Mutational analysis of a minibinder against Flavobacterium ATP synthase subunit delta

The target was the delta subunit of ATP synthase from Flavobacterium: MSRAAIRYAKAIIENAVANGRVDAISHDMILINQTVSSNEELKQFLSSPVVKPQAKFDAINEVFASVQPDTKGLFLLLKENKRFELLGEIAQQYKVQHDVLNGIEEAHVTTAFPITQELESKVLAKIKEFSNKKITLINTVDSSIIGGFILRIGDQQYNASVSSRLQQLKREFSN

The starting design was a 76-residue minibinder: NKARLDLVVGIMKLLYPGLKGLIKLAAKVVKNSKDEEEAEREAEKIAKLFDDDDERELFKAYAELFIEFFFGDDDN

Here is the predicted structure of the unmutated complex.
């Protein structure tokens, strides 16, 4: 695998993360990888030193007319750098890096007290029963929640804090 | 709703092992109820069986929380 292809893919996925199109561009890269890897003539065409970069660019835009603007930007960059031979490897590397990015998700659990490593492992195992992703657990201690916990996994939040309910009940008996 | 409650109950029992029985009871009341109103009624009935005021109020707090997770609208 070319180190240049790894660097191209890294730059593309970092920009895709910043602009929120990681999954849409992944779809393009899967299509590109499948097309190039299954078509030896296309692979040889992209690698040919006698085919002008503009001709490669025109052909690739015809084959992949419906891809994202970011992907079309990659085609332009490969034309300018005369590196169309990397297209298949770049698409493959984007898939590898996208799988890593989406295969590891952070779970943030907020508790009223510090949890031991043993308890942390049990909490993590319970979370994994409800997710098919690889989970990394991060504990934050916030004594103000008094009891219960708060769990955040990606965009989902499970506010299982009992502090406000207990405080409200205690307030009923205060002067 | 069931999966959300099961996750919360599972973690709660791990974090508060001394309350495992109380947590299980609150979860059972909620899961066995057809709607929020029935869950509230059944939880209130069971709360009255606790002689200790602190245990009674704690049970009510957990039951209310689990009702919200099981029957509440999920905006996430």
């Amino acid at each position: 695998m070319s180190r240049a292809a790894i660097r191209y893919a890294k730059a593309i996925i970092e920009n895709a993360v910043a602009n929120g199109r990681v999954d849409a561009i992944s779809h393009d890269m899967i299509l590109i990888n499948q097309t190039v890897s299954s078509n030896e003539e296309l692979k040889q065409f992209l690698s040919s030193p006698v085919v002008k970069p503009q001709a490669k660019f025109d052909a690739i835009n015809e084959v992949f007319a419906s891809v994202q603007p970011d992907t079309k930007g990659l085609f332009l960059l490969l034309k300018e750098n005369k590196r169309f031979e990397l297209l298949g490897e770049i698409a493959q590397q984007y898939k590898v890096q996208h799988d890593v990015l989406n295969g590891i998700e952070e779970a943030h659990v907020t508790t009223a007290f510090p949890i031991t490593q043993e308890l942390e492992s049990k909490v993590l195992a319970k979370i994994k029963e409800f997710s098919n992703k690889k989970i990394t657990l991060i504990n934050t201690v916030d004594s103000s929640i008094i009891g219960g916990f708060i769990l955040r996994i990606g965009d989902q939040q499970y506010n299982a804090s009992v502090s406000s309910r207990l405080q409200q009940l205690k307030r009923e008996f205060s002067n | 709703n069931k999966a959300r409650l099961d996750l919360v109950v599972g973690i709660m029992k791990l974090l508060y092992p001394g309350l495992k029985g109380l947590i299980k009871l609150a979860a059972k009341v909620v899961k066995n109820s057809k709607d929020e109103e029935e869950a509230e009624r059944e939880a209130e009935k069971i709360a009255k069986l606790f002689d200790d005021d602190d245990e009674r109020e704690l049970f009510k707090a957990y039951a209310e929380l689990f009702i919200e997770f099981f029957f509440g609208d999920d905006d996430n």

All structures and binding outcomes described here were predicted from models of the interface, and none was measured.

The site had two adjoining parts. In the first, target strand residues F149, L151 and Y158 formed a largely hydrophobic surface with helical residues L119, V123, I127 and F130 and loop residue F113. Binder helix 1 lay against it, presenting L7, V8, I11, M12, L14 and L15. The second part ran from target Y158 and A160 into the target's C-terminal helix and was met by L58, E64, L65 and F69 of binder helix 4. The starting design served as the first running best.

1. The first mutant carried M12→Y and L15→H in helix 1 and L58→F in helix 4; predicted binding was greatly diminished. Binder M12 had rested on target G148 and F149, L15 among T111, F113, L119 and F149, and L58 on L166. The mutant could not be placed reliably on the target. Rigid rings, one of them polar, may have fitted poorly where aliphatic chains had sat, but no single mutation could be blamed.

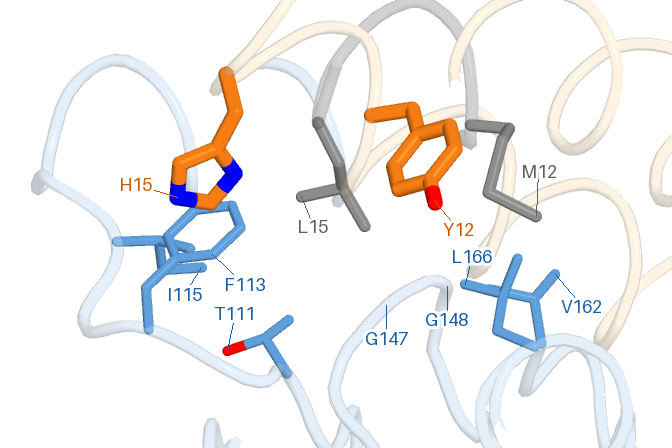
L15→H and M12→Y laid onto the earlier design's pose, with old side chains in gray, new ones in orange and target residues, including T111, F113 and G148, in blue. Only one of the repeated predictions is pictured each time, with dashes for its possible hydrogen bonds; the text counts only contacts that most of the models share.

2. With D6→W in helix 1 and L65→W and F69→W in helix 4, modelled binding got worse. Binder D6 had touched target F130, L65 had met A160, and F69 had lain along Y158, N159 and A160. No dependable arrangement of the complex emerged, so crowding by the bulky tryptophans remained only a possible explanation.

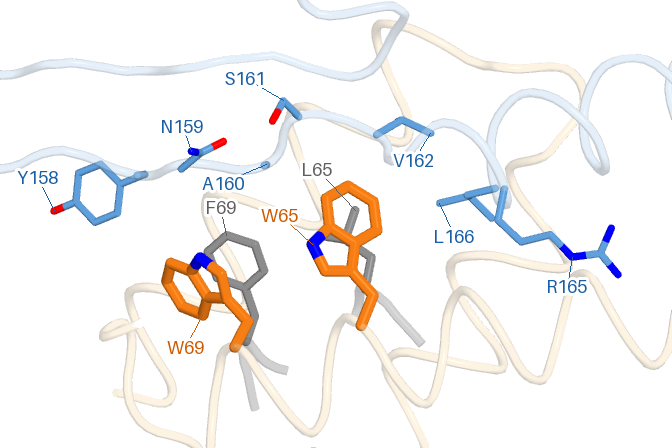
L65→W and F69→W beside target Y158, N159, A160 and R165.

3. Relative to the running best, L14→F in helix 1 with E64→R and L65→A in helix 4 made a far poorer predicted binder. Binder L14 had contacted target K122 and V123, E64 had formed a salt bridge with R165, and L65 had covered A160. The mutant's position was uncertain. A positive charge facing target R165, lost bulk at position 65 or added bulk at position 14 could each have contributed.

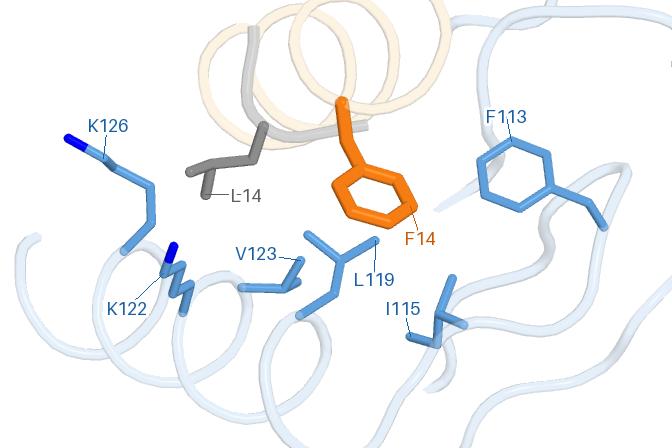
L14→F laid onto the earlier design's pose, near target L119, K122, V123 and K126.

4. This mutant combined L7→R in helix 1, E57→D and F69→L in helix 4, and N76→L at the C-terminus; predicted binding was diminished. Binder L7 had nestled among target K126, I127, F130, L151 and Y158, whereas arginine retained only F130, suggesting that a charge suited this mostly nonpolar hollow badly. Binder D57, L69 and L76 made no lasting contacts. Binder R4 and Y62 gained hydrogen bonds to the target backbone, but D6, I11 and M12 each lost some packing.

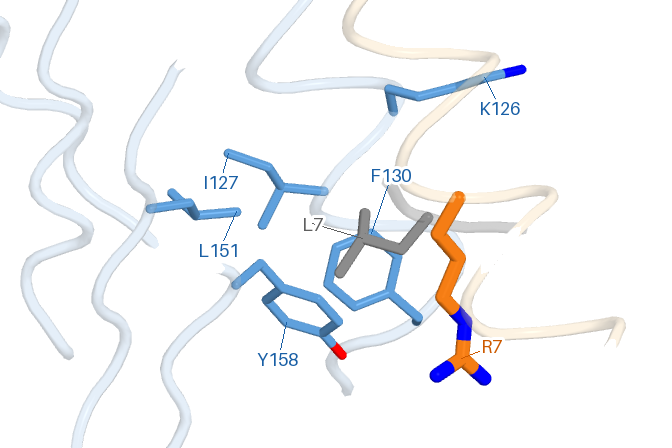
L7→R among target K126, I127, F130, L151 and Y158.

5. When L15→Y was made alone in helix 1, computed binding got much worse. The leucine had been enclosed by target T111, F113, L119 and F149, and with tyrosine the binder had no well-defined placement. The pocket was probably too tight for a long, rigid ring ending in a hydroxyl group.

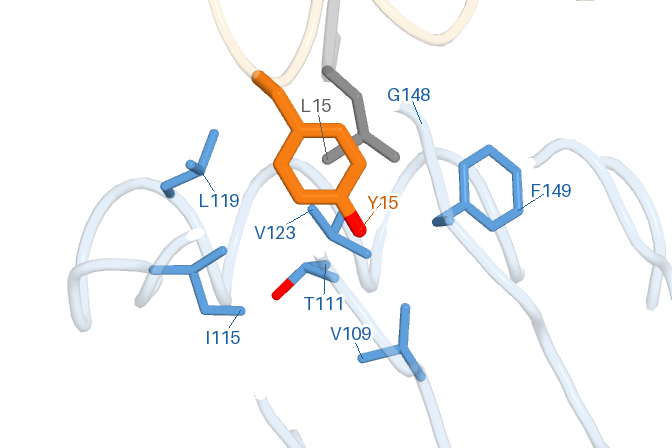
L15→Y with target T111, L119, V123 and F149.

6. Compared with the running best, E57→I in helix 4 made a better predicted binder. The glutamate had only grazed target L169, whereas isoleucine settled against both L169 and F173. Binder K60 also came to rest on target L169, and L65 on R165. A branched hydrocarbon presumably suited this nonpolar face of the target's C-terminal helix better than a carboxylate, which is costly to remove from water. This mutant became the running best.

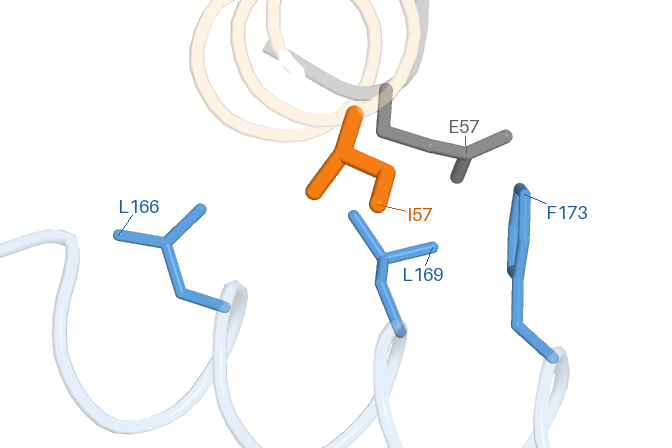
E57→I facing target L166, L169 and F173.

7. The next mutant carried R56→L, A61→M, E64→D and F69→G, all in helix 4; modelled binding was diminished. Binder position 56 lost its faint contact with target F173, position 61 moved from L166 to V162, and D64 formed a salt bridge with R165. Glycine kept none of the contacts of F69, and binder I57 parted from target L169 and F173. The larger residue at 61 or the flexible glycine may have shifted the helix, although the effects were not separated.

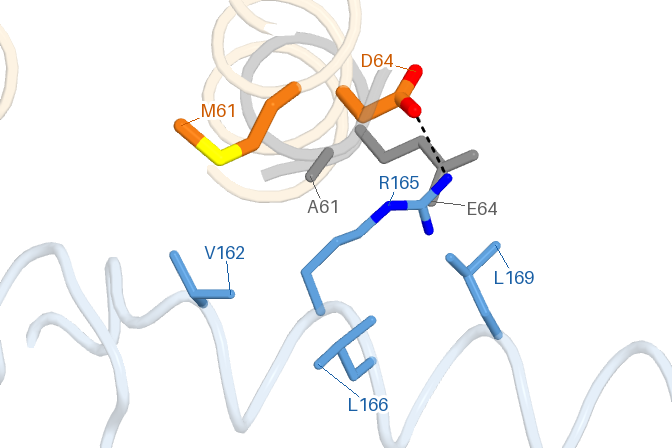
A61→M and E64→D near target V162, R165, L166 and L169.

8. With F69→Q alone in helix 4, predicted binding got worse. The ring's packing along target Y158, N159 and A160 gave way to a hydrogen bond with the N159 backbone, and binder L65 lost contact with target R165. The new bond apparently did not repay the cost of putting a polar side chain in place of a hydrophobic one.

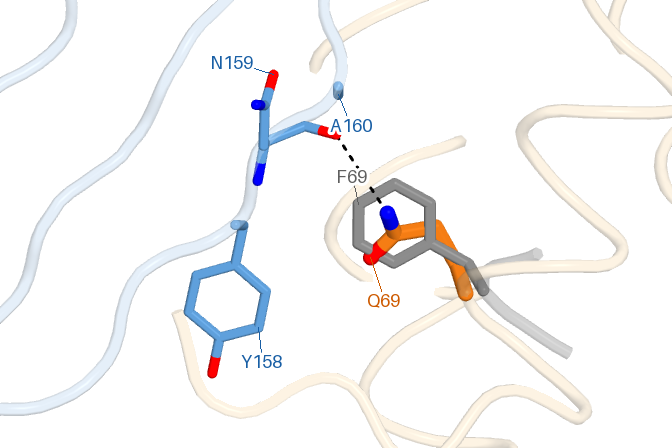
F69→Q alongside target Y158, N159 and A160.

9. Relative to the running best, D6→E and L15→I in helix 1 with Y62→W and F69→K in helix 4 gave a much poorer predicted binder. The original residues had met target F130, the pocket beside F113, V162 and the Y158 to A160 stretch, respectively. The mutant's contacts could not be assigned with confidence. Altered branching at 15, extra bulk at 62 and a charge at 69 were all plausible causes.

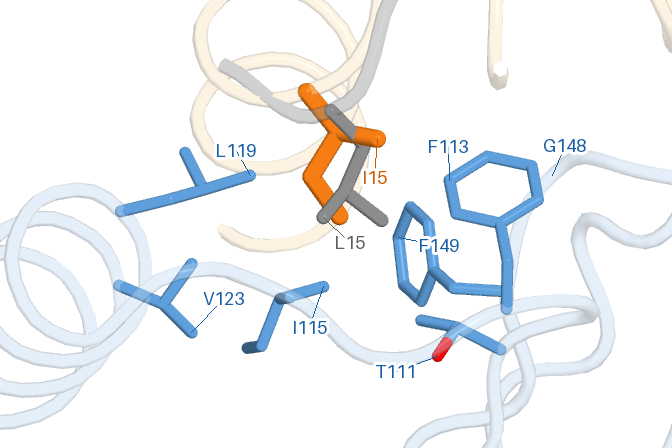
L15→I with target T111, F113, L119 and F149.

10. This mutant joined L14→Y in helix 1 to E64→D, L65→P and E68→H in helix 4; computed binding was sharply diminished. Binder L14 had lain against target K122 and V123, while E64 had brushed R165, L65 had leaned on it and E68 had formed a salt bridge with it. No trustworthy binding geometry was obtained. Proline, which lacks the amide hydrogen needed for helical bonding, may have distorted helix 4, and histidine was unlikely to replace the salt bridge.

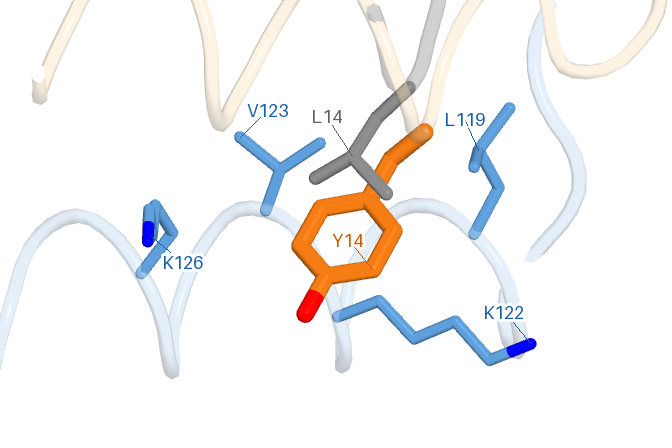
L14→Y beside target L119, K122, V123 and K126.

11. With A3→R in helix 1, E44→R in helix 3, K60→L in helix 4 and D75→N in the tail, predicted binding got better. Binder R3 kept the alanine's contact with target F130 and added a hydrogen bond to its backbone. Position 44, previously unengaged, formed a salt bridge with target E172. Binder L60 met target L169 as the lysine had, but without a charge, and position 75 still made no stable contact. The new polar interactions and the hydrophobic match may all have helped. All four mutations were carried forward.

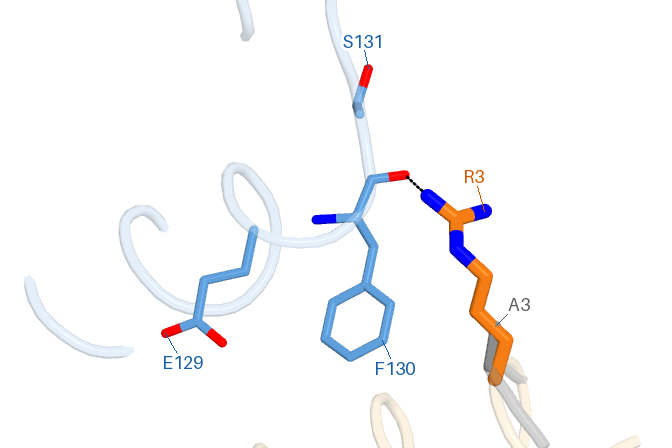
A3→R next to target E129, F130 and S131.

12. Against the new running best, F69→L in helix 4 made a roughly equivalent predicted binder, and it was not retained. Leucine did not keep the ring's contacts with target Y158, N159 and A160, although binder L65 gained one with V162. The ring's contacts thus seemed dispensable in this design. The contrast with glutamine might have reflected a preference for hydrophobicity or the mutations adopted in between; the contacts did not settle this.

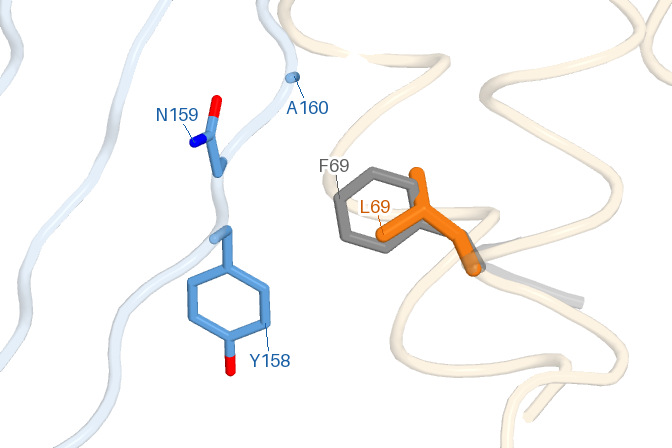
F69→L alongside target Y158, N159 and A160.

13. The mutant bearing R4→Y in helix 1 and R56→P and Y62→R in helix 4 showed greatly diminished binding in the model. Binder R4 had lain on target Y158, R56 had skimmed F173, and Y62 had touched V162 while hydrogen bonding to the G147 backbone. The mutant's orientation was unresolved. A proline within the helix and a charge beside target V162 were reasonable suspects, though R4→Y could not be excluded.

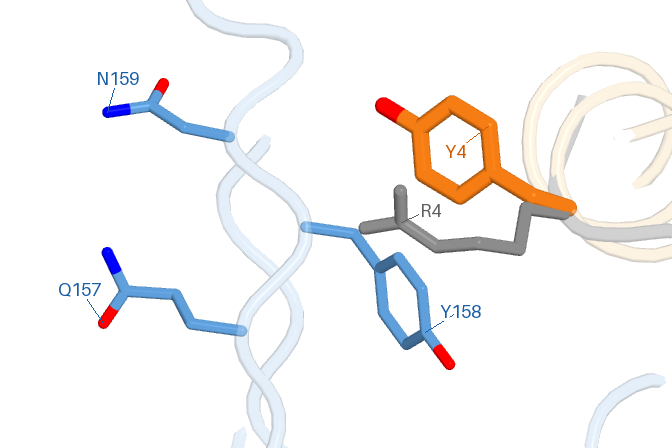
R4→Y near target Q157, Y158 and N159.

14. When D6→W and L15→I in helix 1 were combined with L60→W and L65→V in helix 4, predicted binding got much worse. Binder W6 lost target F130, I15 kept F113 and F149 but lost T111 and L119, and V8 separated from Y158. In helix 4, W60 added target F173 and V65 added R165. The losses along helix 1 appeared to outweigh these gains, perhaps partly because isoleucine, branching nearer the backbone, filled the leucine's pocket incompletely.

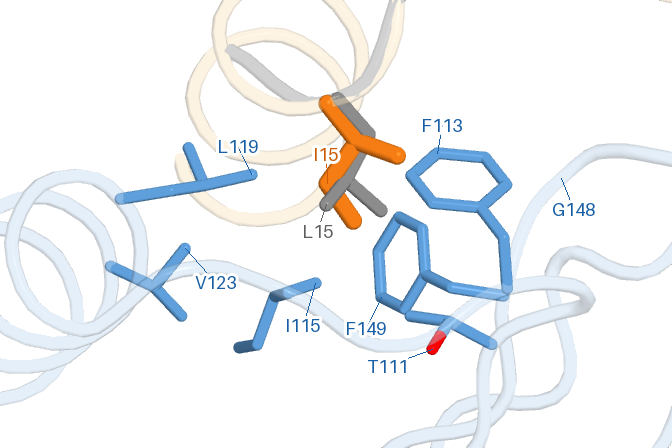
L15→I among target T111, F113, L119 and F149.

15. Relative to the running best, D53→L, R56→K and F70→R in helix 4 made a better predicted binder. Binder D53 had made no persistent contact, whereas leucine reached target F173, and K56 rested on the same residue, which arginine had scarcely met. Position 70 engaged the target in neither form, and binder L65 gained contact with target V162. Fuller cover of F173 by leucine and the lysine's hydrocarbon stem was a likely explanation, although no mutation was tested alone. All three were kept.

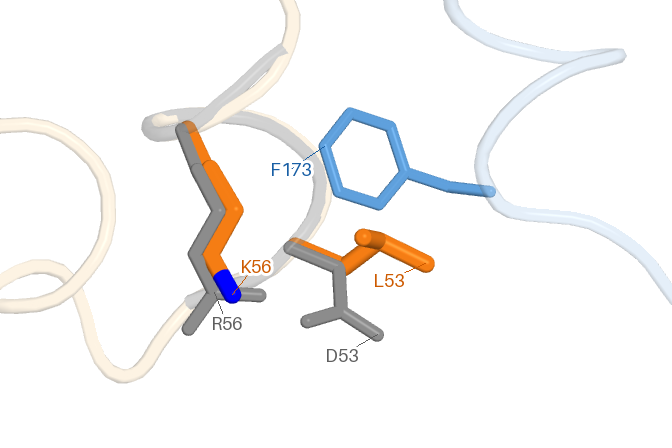
R56→K and D53→L around target F173.

Mutant 15 was the best design overall and was predicted to bind far better than the starting design, with a confidently modelled interface. It carried A3→R, E44→R, D53→L, R56→K, E57→I, K60→L, F70→R and D75→N.

Its sequence was: NKRRLDLVVGIMKLLYPGLKGLIKLAAKVVKNSKDEEEAEREARKIAKLFDDLDEKILFLAYAELFIEFRFGDDNN

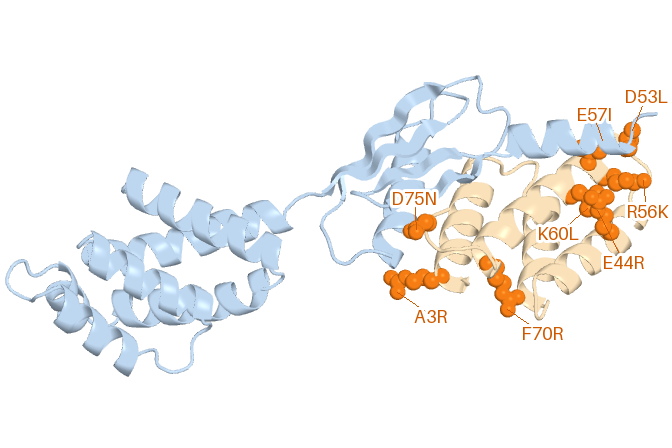
The final complex, with the target in pale blue, the binder in pale orange and side chains that differ from the start as orange spheres.

Taken together, the predictions favored keeping the aliphatic face of binder helix 1 (L7, V8, I11, M12, L14 and L15) against the surface around target F149. Leucine was the preferred residue at 15: tyrosine alone was very damaging, and every mutant with histidine or isoleucine there fared far worse, though alongside other changes. Position 7 appeared to need a nonpolar side chain to reach target I127 and Y158.

The predictions also favored hydrophobic cover of target L169 and F173 by binder helix 4. Isoleucine at 57 was the only improvement shown in isolation, while L53, K56 and L60 arrived in successful combinations. Nearby, the best design retained L58, A61, Y62 and L65, and position 69 accepted phenylalanine or leucine but fared worse with glutamine. Polar interactions bordered this core, with binder R3 bonded to the backbone of target F130, R44 paired with E172, and E68 with R165. On the weaker evidence of combined mutations, the predictions argued against proline or glycine in helix 4, a positive charge at 7, 62 or 64, and larger aromatic side chains at positions that were already well packed.